Designing a minibinder against a DUF2202 domain protein

The target is a DUF2202 domain-containing protein from the Terrabacteria group, with this sequence: MQTQLDALPKATLTADERAGLLWMREEEKLAHDVYVALDAKWNLQVFDNIAGAEQTHGDAVKLLLDRYGIADPAAGEAVGTFSNPELQALYTSLVEQGSTSLVSALTVGATIEDLDLADLQARTTTTPDIALVYSNLERGSRNHMRAFTMQLSRNGATYTPTHITQAAYDAIVAGNMEHGPLG

The starting design is a 70-residue minibinder with three helices: QESFFERWLDLILKLFLQQVDDLDLDGSKREEARDEIEEKAKKFRENGGNGESFRDMFDEMRKIVDEARK

Backbone model:
Amino acid sequence: MQTQLDALPKATLTADERAGLLWMREEEKLAHDVYVALDAKWNLQVFDNIAGAEQTHGDAVKLLLDRYGIADPAAGEAVGTFSNPELQALYTSLVEQGSTSLVSALTVGATIEDLDLADLQARTTTTPDIALVYSNLERGSRNHMRAFTMQLSRNGATYTPTHITQAAYDAIVAGNMEHGPLG
Amino acid sequence: QESFFERWLDLILKLFLQQVDDLDLDGSKREEARDEIEEKAKKFRENGGNGESFRDMFDEMRKIVDEARK
Repeated sequence: MQTQLDALPKATLTADERAGLLWMREEEKLAHDVYVALDAKWNLQVFDNIAGAEQTHGDAVKLLLDRYGIADPAAGEAVGTFSNPELQALYTSLVEQGSTSLVSALTVGATIEDLDLADLQARTTTTPDIALVYSNLERGSRNHMRAFTMQLSRNGATYTPTHITQAAYDAIVAGNMEHGPLG
Repeated sequence: QESFFERWLDLILKLFLQQVDDLDLDGSKREEARDEIEEKAKKFRENGGNGESFRDMFDEMRKIVDEARK
């Protein structure tokens, strides 16, 4: 990732682009930490694999933060600890919900990816380095949704999207796993 | 596009209501707990929500579930 970024021009970021980087950094840490906790509870490979991918996603956003001299909002935060009290409360609730059953854990996973996809889609940009990172994150999140949907189906359950459209969800889960540097 | 708090509030509300529904409660106790949780979300929306009130709402919802579990 760093080599690809080095080949791209830097821009003067808009306030929205700067806010988006800060937000995406926190969202990827939230996803990572929830999946780590749910893996510890359920010992299911899907959570371990996707936690690793979310770490890679968070690192890619951190490369952008470093590139633009923006302080990392997750710096020094342990797994499961968030300086933002909304994120701390959200983490606690998602882990509690996901700890009630395996189907609930998988539903939490699909819901996180639903929101991540919606947030990435809302953050359309022409800034080349941001667009590169976000496109790779979005591809990764599509694959995570496919994985959680497959696991839900194996457990006799389905997912109904609440943030992306049903048509977008259906197109994602009908497709095959995608390949790329972050996902 | 929904605001940050509204997007997460709807998700959190769904999750707490599911926790209540997963408890082995009689129908009247389940309805009471669900109504209390929904009232907390309604008050948060009406008050224009901020980080501290969002945390307070979560804590109140958690207490409702904990009390229902007894």

The site is a mostly helical face of the target. It combines nonpolar residues, including Trp23, Leu30, Leu90, Leu94 and Leu115, with acidic ones such as Glu26, Glu27, Glu86 and Asp119, and polar ones such as Ser93 and Gln97. The starting binder meets it with its first helix. Every structure here is a model, and every effect on binding comes from a calculation rather than a laboratory measurement. Each step edits the working design, the best one so far, and is compared with it.

Step 1. Q: What does W8L do in the binder's first helix? A: Predicted affinity is lower, and the edit is dropped. The binder's Trp8 rests against the target's Trp23, Leu30, Leu90 and Leu115. The leucine variant cannot be placed reliably, so its contacts are unknown. Leucine is also hydrophobic, but it may be too small to cover a patch that suits a broad aromatic ring.

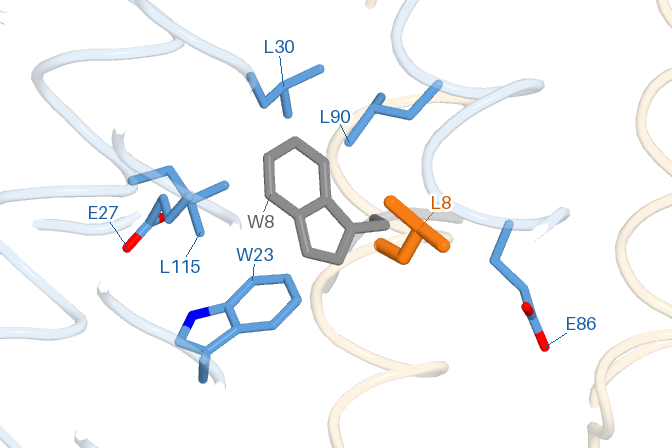
W8L near the target's Trp23, Leu30, Leu90 and Leu115, with the old side chain in gray, the new one in orange and target residues in blue. Throughout, dashed lines are the polar contacts of just the one model drawn; a bond that most other predictions lack is treated as absent in the text.

Step 2. Q: How does D22E, further along the same helix, fare? A: The prediction is about level, so Asp22 stays. The edit lengthens the side chain and preserves its charge, and neither version holds a contact with the target. Elsewhere, the binder's Arg7 gains a backbone hydrogen bond to the target's His163, and its Trp8 reaches Ile112, with no clear benefit.

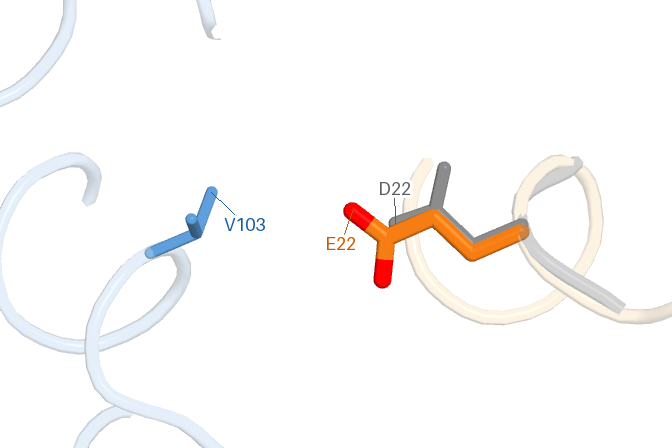
D22E and the target's Val103, with the old binder overlaid on the new pose.

Step 3. Q: What about shortening an amide side chain with Q18N? A: Predicted affinity hardly moves, and the edit is not kept. The binder's Gln18 has no stable partner on the target, so there may be little to lose. The variant's pose is uncertain, which limits what the tie can tell us.

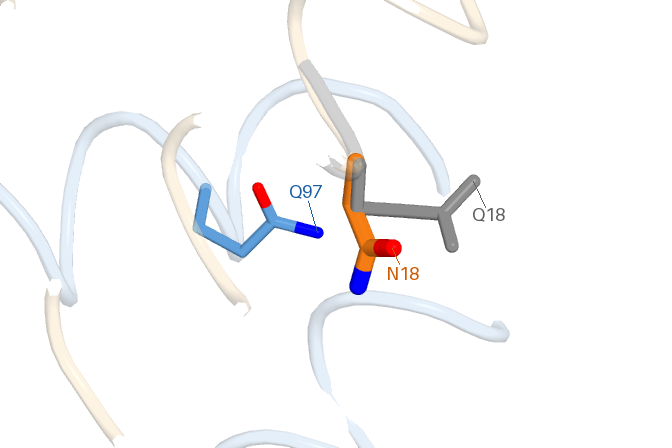
Q18N and the target's Gln97, with the variant overlaid on the earlier pose.

Step 4. Q: What happens when F16Q swaps a ring for a polar side chain? A: The two designs come out roughly even in the prediction, and Phe16 remains. This binder residue only grazes the target's Ser93, suggesting that its ring contributes little at this stage. Again, the variant has no dependable pose to inspect.

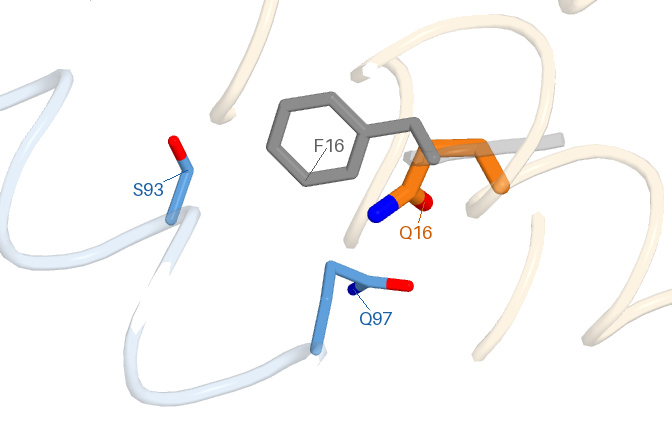
F16Q beside the target's Ser93 and Gln97.

Step 5. Q: How does the neighboring position respond to L15K? A: The variant is a poorer predicted binder and is set aside. The binder's Leu15 lies against the target's Gln97, while the lysine version cannot be positioned with confidence. Although glutamine is polar, its side-chain carbons offer a surface for nonpolar packing. A flexible, charged lysine may be less suited to that contact than leucine.

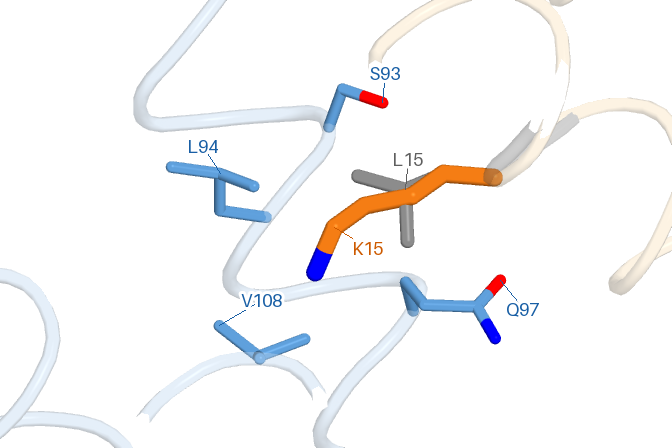
L15K near the target's Ser93, Leu94, Gln97 and Val108, with the variant overlaid on the earlier pose.

Step 6. Q: And the combination E2S/L15K/F16R? A: It comes out behind in the prediction, so the starting sequence is still the working design. The binder's Glu2 and Phe16 only brush the target, at His163 and Ser93 respectively, and Leu15 meets Gln97. No reliable pose emerges for the variant. L15K alone is unfavorable and could account for the loss, but the effects of the other two edits cannot be separated.

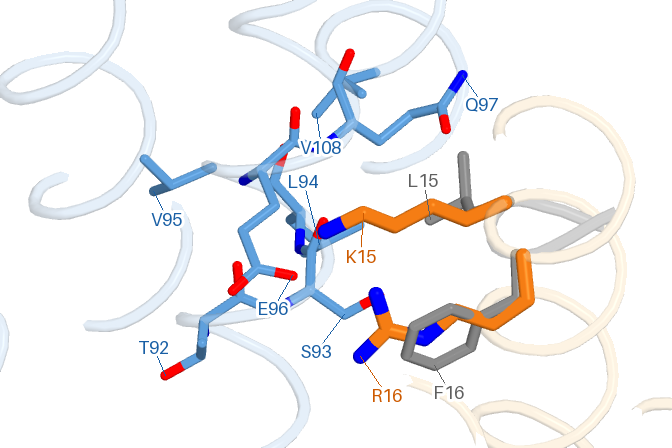
L15K/F16R beside the target's Thr92 to Gln97 and Val108, with the variant overlaid on the earlier pose.

Step 7. Q: What does F4R do near the start of the first helix? A: Predicted affinity is higher, and this becomes the working design. The binder's Phe4 lies against the target's Trp23 and Glu86. Arginine retains the Trp23 contact, gives up Glu86 and forms a salt bridge with Glu26. It probably suits this spot because its long side chain can lie along a ring while its positive tip pairs with an acid.

Packing changes along the helix too. The binder's Trp8 trades the target's Leu30 for Leu87, its Leu11 and Ile12 both reach Leu94, and its Leu15 loses Gln97. The salt bridge may therefore be only part of the explanation.

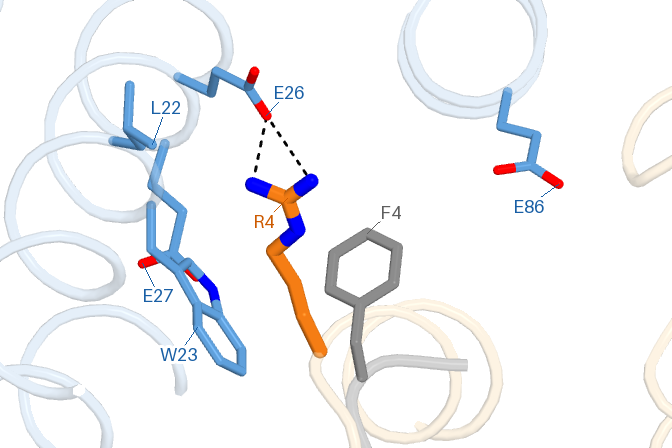
F4R near the target's Trp23, Glu26, Glu27 and Glu86.

Step 8. Q: With Arg4 in place, what is the effect of W8Y? A: The variant comes out far ahead in the prediction, and the edit is carried forward. The binder's Trp8 touches the target's Leu87, Leu90 and Leu115. In a shifted pose, Tyr8 leaves Leu87, holds the other two and adds Leu94, Thr111 and Ile112. The binder's Arg4 now reaches Leu87 and makes another salt bridge, to Glu27, while its Glu2 hydrogen-bonds to His163. In exchange, the binder's Leu11 loses Leu94 and Leu115, and its Ile12 loses Leu90.

Taken with the leucine result, this suggests that shape matters as well as hydrophobicity. Tyrosine keeps a flat aromatic face but is narrower than tryptophan, which may let the helix settle more snugly.

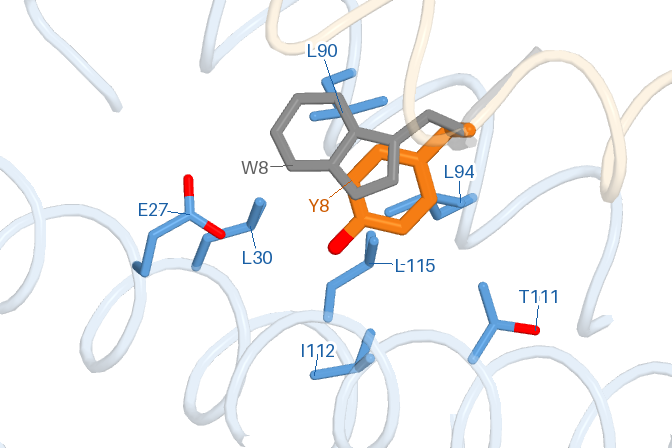
W8Y among the target's Leu90, Leu94, Thr111, Ile112 and Leu115, with the old binder overlaid on the new pose.

Step 9. Q: How does F5W/R7K/F54W, spanning the first and third helices, compare? A: Predicted affinity is much lower, and none of the edits is kept. At binder position 5, tryptophan retains the target's Glu86 but trades Ala89 and Leu90 for Leu87. At position 7, lysine keeps Leu115 and the salt bridge to Asp119, and touches His163, but loses arginine's packing on Trp23. At position 54, tryptophan meets Glu86 in place of Leu90 and Ser93.

The pose shifts. Despite some new leucine contacts along the first helix, the binder loses the Arg4 salt bridge to the target's Glu27, the Glu2 hydrogen bond and Tyr8's contact with Leu94. Two larger rings may crowd the interface, though no single edit can be blamed.

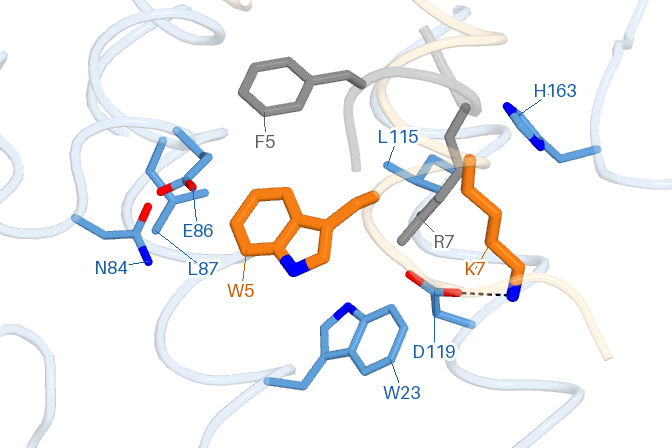
F5W/R7K near the target's Trp23, Glu86, Leu87, Leu115, Asp119 and His163.

Step 10. Q: What comes of Q1S/G51P/R55Y? A: This is a better predicted binder, and all three edits join the working design. Binder position 1 has no lasting target contact before or after. In the third helix, Pro51 rests on the target's Pro85 and Glu86, where glycine holds no contact, and Tyr55 meets Ala89 just as arginine does. The binder's Phe54 also gains Ala89. A backbone hydrogen bond from the binder's Arg7 to His163 replaces the one from Glu2, and its Tyr8 exchanges Thr111 and Ile112 for Leu30.

Proline adds nonpolar surface and can be accommodated at the start of a helix, while tyrosine offers a flat face to the small alanine. Both are plausible contributors, but the credit belongs to the set.

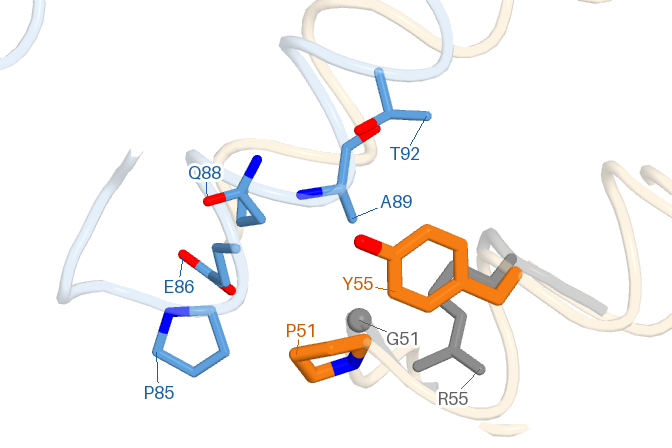
G51P/R55Y beside the target's Pro85, Glu86, Gln88, Ala89 and Thr92.

Step 11. Q: What follows from L15S/F16Q/Q18S in the first helix? A: The variant falls far behind in the prediction and is discarded. In the working design, the binder's Leu15 touches the target's Gln97 and Ser104, its Phe16 also rests on Gln97, and its Gln18 has no regular partner. The variant yields no trustworthy pose. Removing two nonpolar side chains around Gln97 could loosen this end of the helix, although this step cannot apportion the loss.

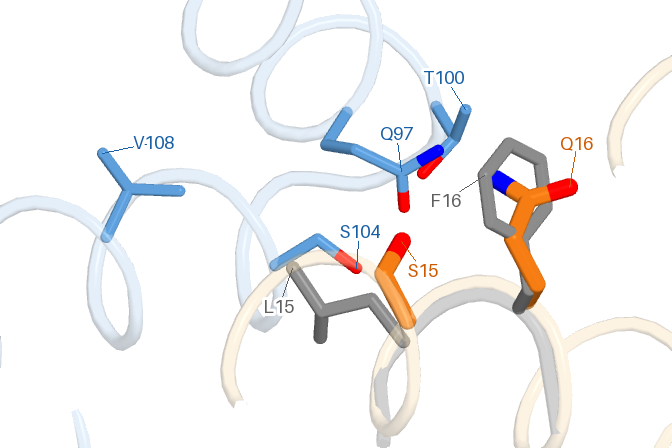
L15S/F16Q near the target's Gln97, Thr100, Ser104 and Val108, with the variant overlaid on the earlier pose.

Step 12. Q: What does reversing a charge in the second helix with E36K do? A: Predicted affinity is essentially unchanged, and Glu36 stays. Neither side chain engages the target. The site has several acidic residues, but a lysine this far from them appears to gain nothing.

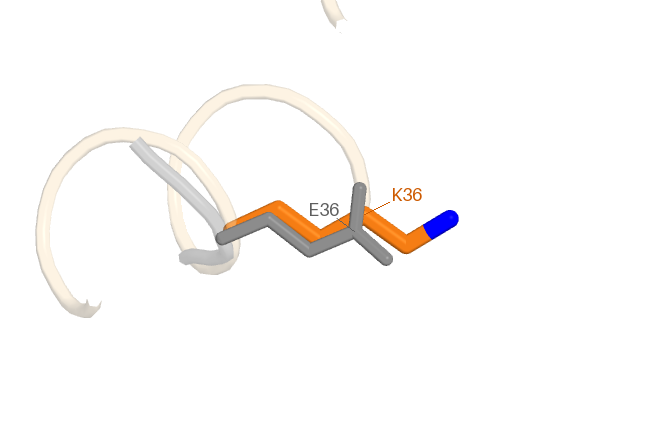
E36K, with no target residue close enough to be drawn.

Step 13. Q: How does L15S fare on its own? A: It is a much poorer predicted binder, so Leu15 is retained. The leucine's contacts with the target's Gln97 and Ser104 disappear, the pose shifts, and Ser15 lies against Pro128 instead. Further along the helix, the binder's Arg7 loses both Trp23 and its hydrogen bond to His163, and its Tyr8 loses Leu30.

This edit alone is enough for a large loss like that in step 11. With both small, polar serine and long, charged lysine unfavorable, leucine's nonpolar bulk seems to help hold the helix in place.

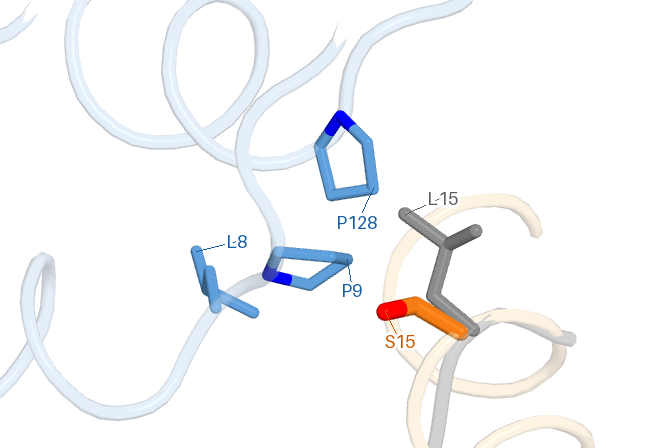
L15S near the target's Leu8, Pro9 and Pro128, with the old binder overlaid on the new pose.

Step 14. Q: What about I12L, which swaps one isomer for another? A: The prediction shows little difference, and the edit is not adopted. The binder's Ile12 only skims the target's Ser93, Leu94 and Gln97. Leucine makes firmer contact with Ser93 and Gln97 without a clear reward, so either branched side chain seems adequate.

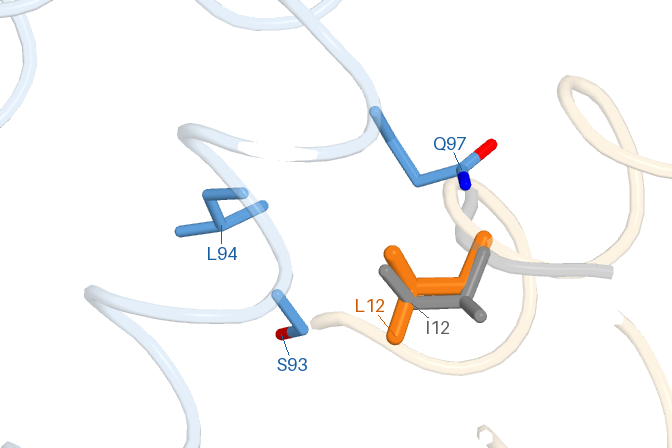
I12L beside the target's Ser93, Leu94 and Gln97.

Step 15. Q: What happens with Q19L, from an amide to a hydrocarbon side chain? A: The variant is about as good a predicted binder, and Gln19 stays. The binder's glutamine hydrogen-bonds to the target's Gln97 and lies against Thr100. Leucine keeps only the Thr100 contact. The hydrogen bond may be worth little, as is common when water can take a partner's place, or nonpolar packing may offset its loss.

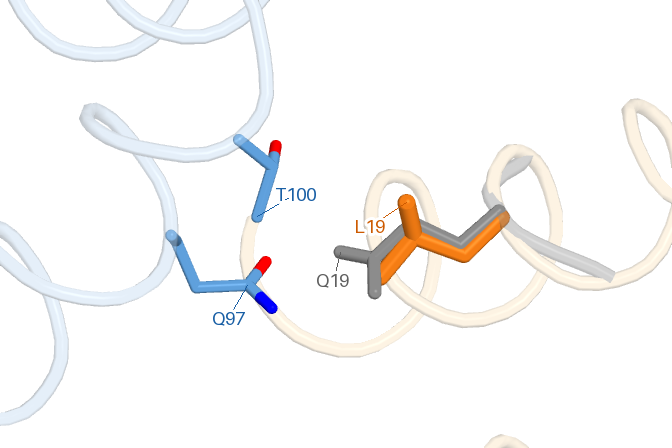
Q19L beside the target's Gln97 and Thr100.

Step 16. Q: How does D22A/E32S/R69K, with one edit in each helix, compare? A: It draws level in the prediction, leaving the working design as it is. None of these binder positions maintains a target contact in either version. The binder's Tyr8 regains the target's Ile112, but the extra contact brings no evident advantage.

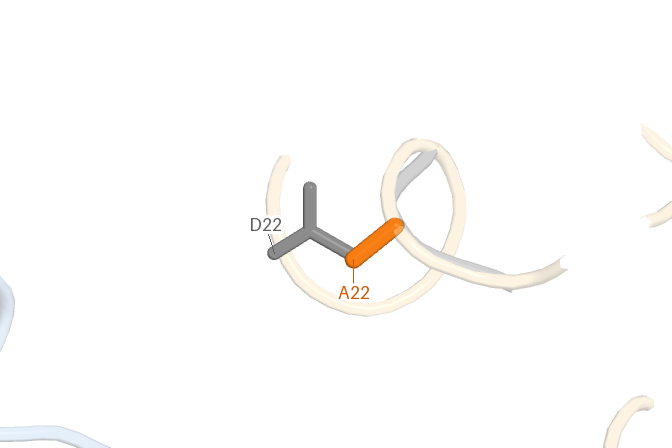
D22A, with no target residue near enough to appear.

Step 17. Q: What is the effect of R62K in the third helix? A: Predicted affinity stays about the same, and Arg62 remains. The binder's arginine forms a salt bridge with the target's Glu96. Lysine preserves that bridge and also lies against the same residue, so either positive side chain appears to serve.

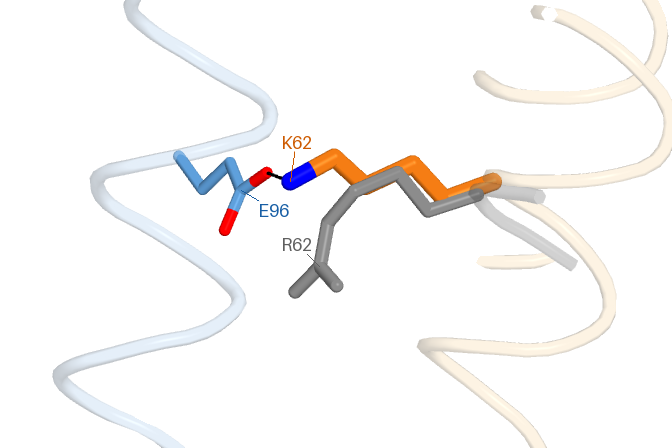
R62K beside the target's Glu96.

Step 18. Q: What does Y8H/P51G/Y55A do? A: Predicted affinity is far lower, and the variant is rejected. The binder adopts a different pose. Its Tyr8 sits among the target's Leu30, Leu90, Leu94 and Leu115, whereas His8 hydrogen-bonds to Asp39 and touches Asp39 and Ala40. Position 51 loses Pro85 and Glu86. Position 55 leaves Ala89 for Lys41 and Trp42, forming a hydrogen bond between its backbone and that of Lys41.

A smaller, more polar ring and two trimmed side chains probably leave too little packing for the original site. The new hydrogen bonds do not compensate, and the edits' separate shares are unknown.

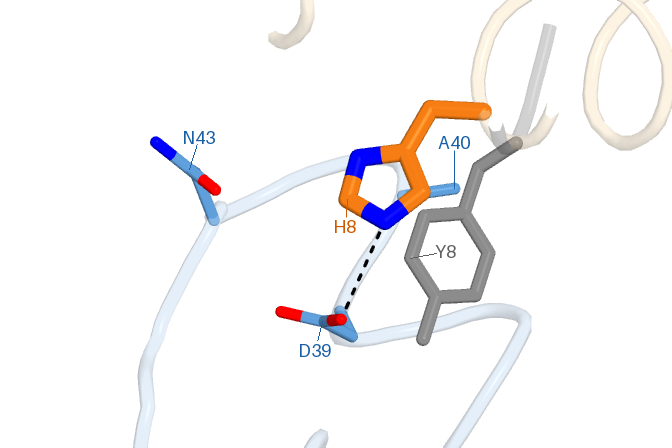
Y8H near the target's Asp39, Ala40 and Asn43, with the old binder overlaid on the new pose.

The best design overall is the one from step 10, carrying Q1S/F4R/W8Y/G51P/R55Y. It is a far better predicted binder than the start, and its interface is modelled with confidence. Its sequence is: SESRFERYLDLILKLFLQQVDDLDLDGSKREEARDEIEEKAKKFRENGGNPESFYDMFDEMRKIVDEARK

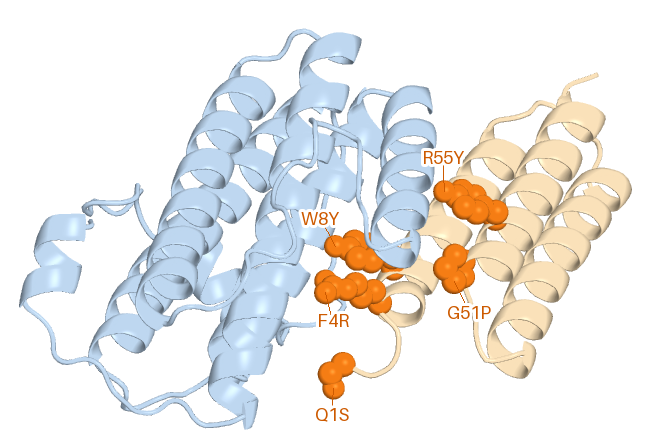
The final complex, with the target in pale blue, the binder in pale orange and side chains that differ from the start as orange spheres.

So what does this target want? The predictions favor a first helix anchored at binder positions 4, 8 and 15. Position 4 suits arginine, which lies on the target's Trp23 and pairs with Glu26 and Glu27. Position 8 suits a medium-sized aromatic ring among the target's leucines, with tyrosine the best tried. Position 15 calls for nonpolar bulk, as leucine provides against Gln97 and Ser104. Around these, the binder's Phe5 and Leu11 add packing, and its Arg7 bridges to the target's Glu27 and Asp119.

The favored third helix lays Pro51, Phe54, Tyr55 and Phe58 along the target's surface from Pro85 to Gln97, with arginine or lysine at position 62 facing Glu96. Those packing residues are not tested singly. The predictions argue against leucine at binder position 8, against serine or lysine at 15, and against the combinations that enlarge the rings at 5 and 54 or shrink the side chains at 8, 51 and 55. They are largely indifferent to the swaps tried at positions 12 and 19, and to those confined to positions away from the target.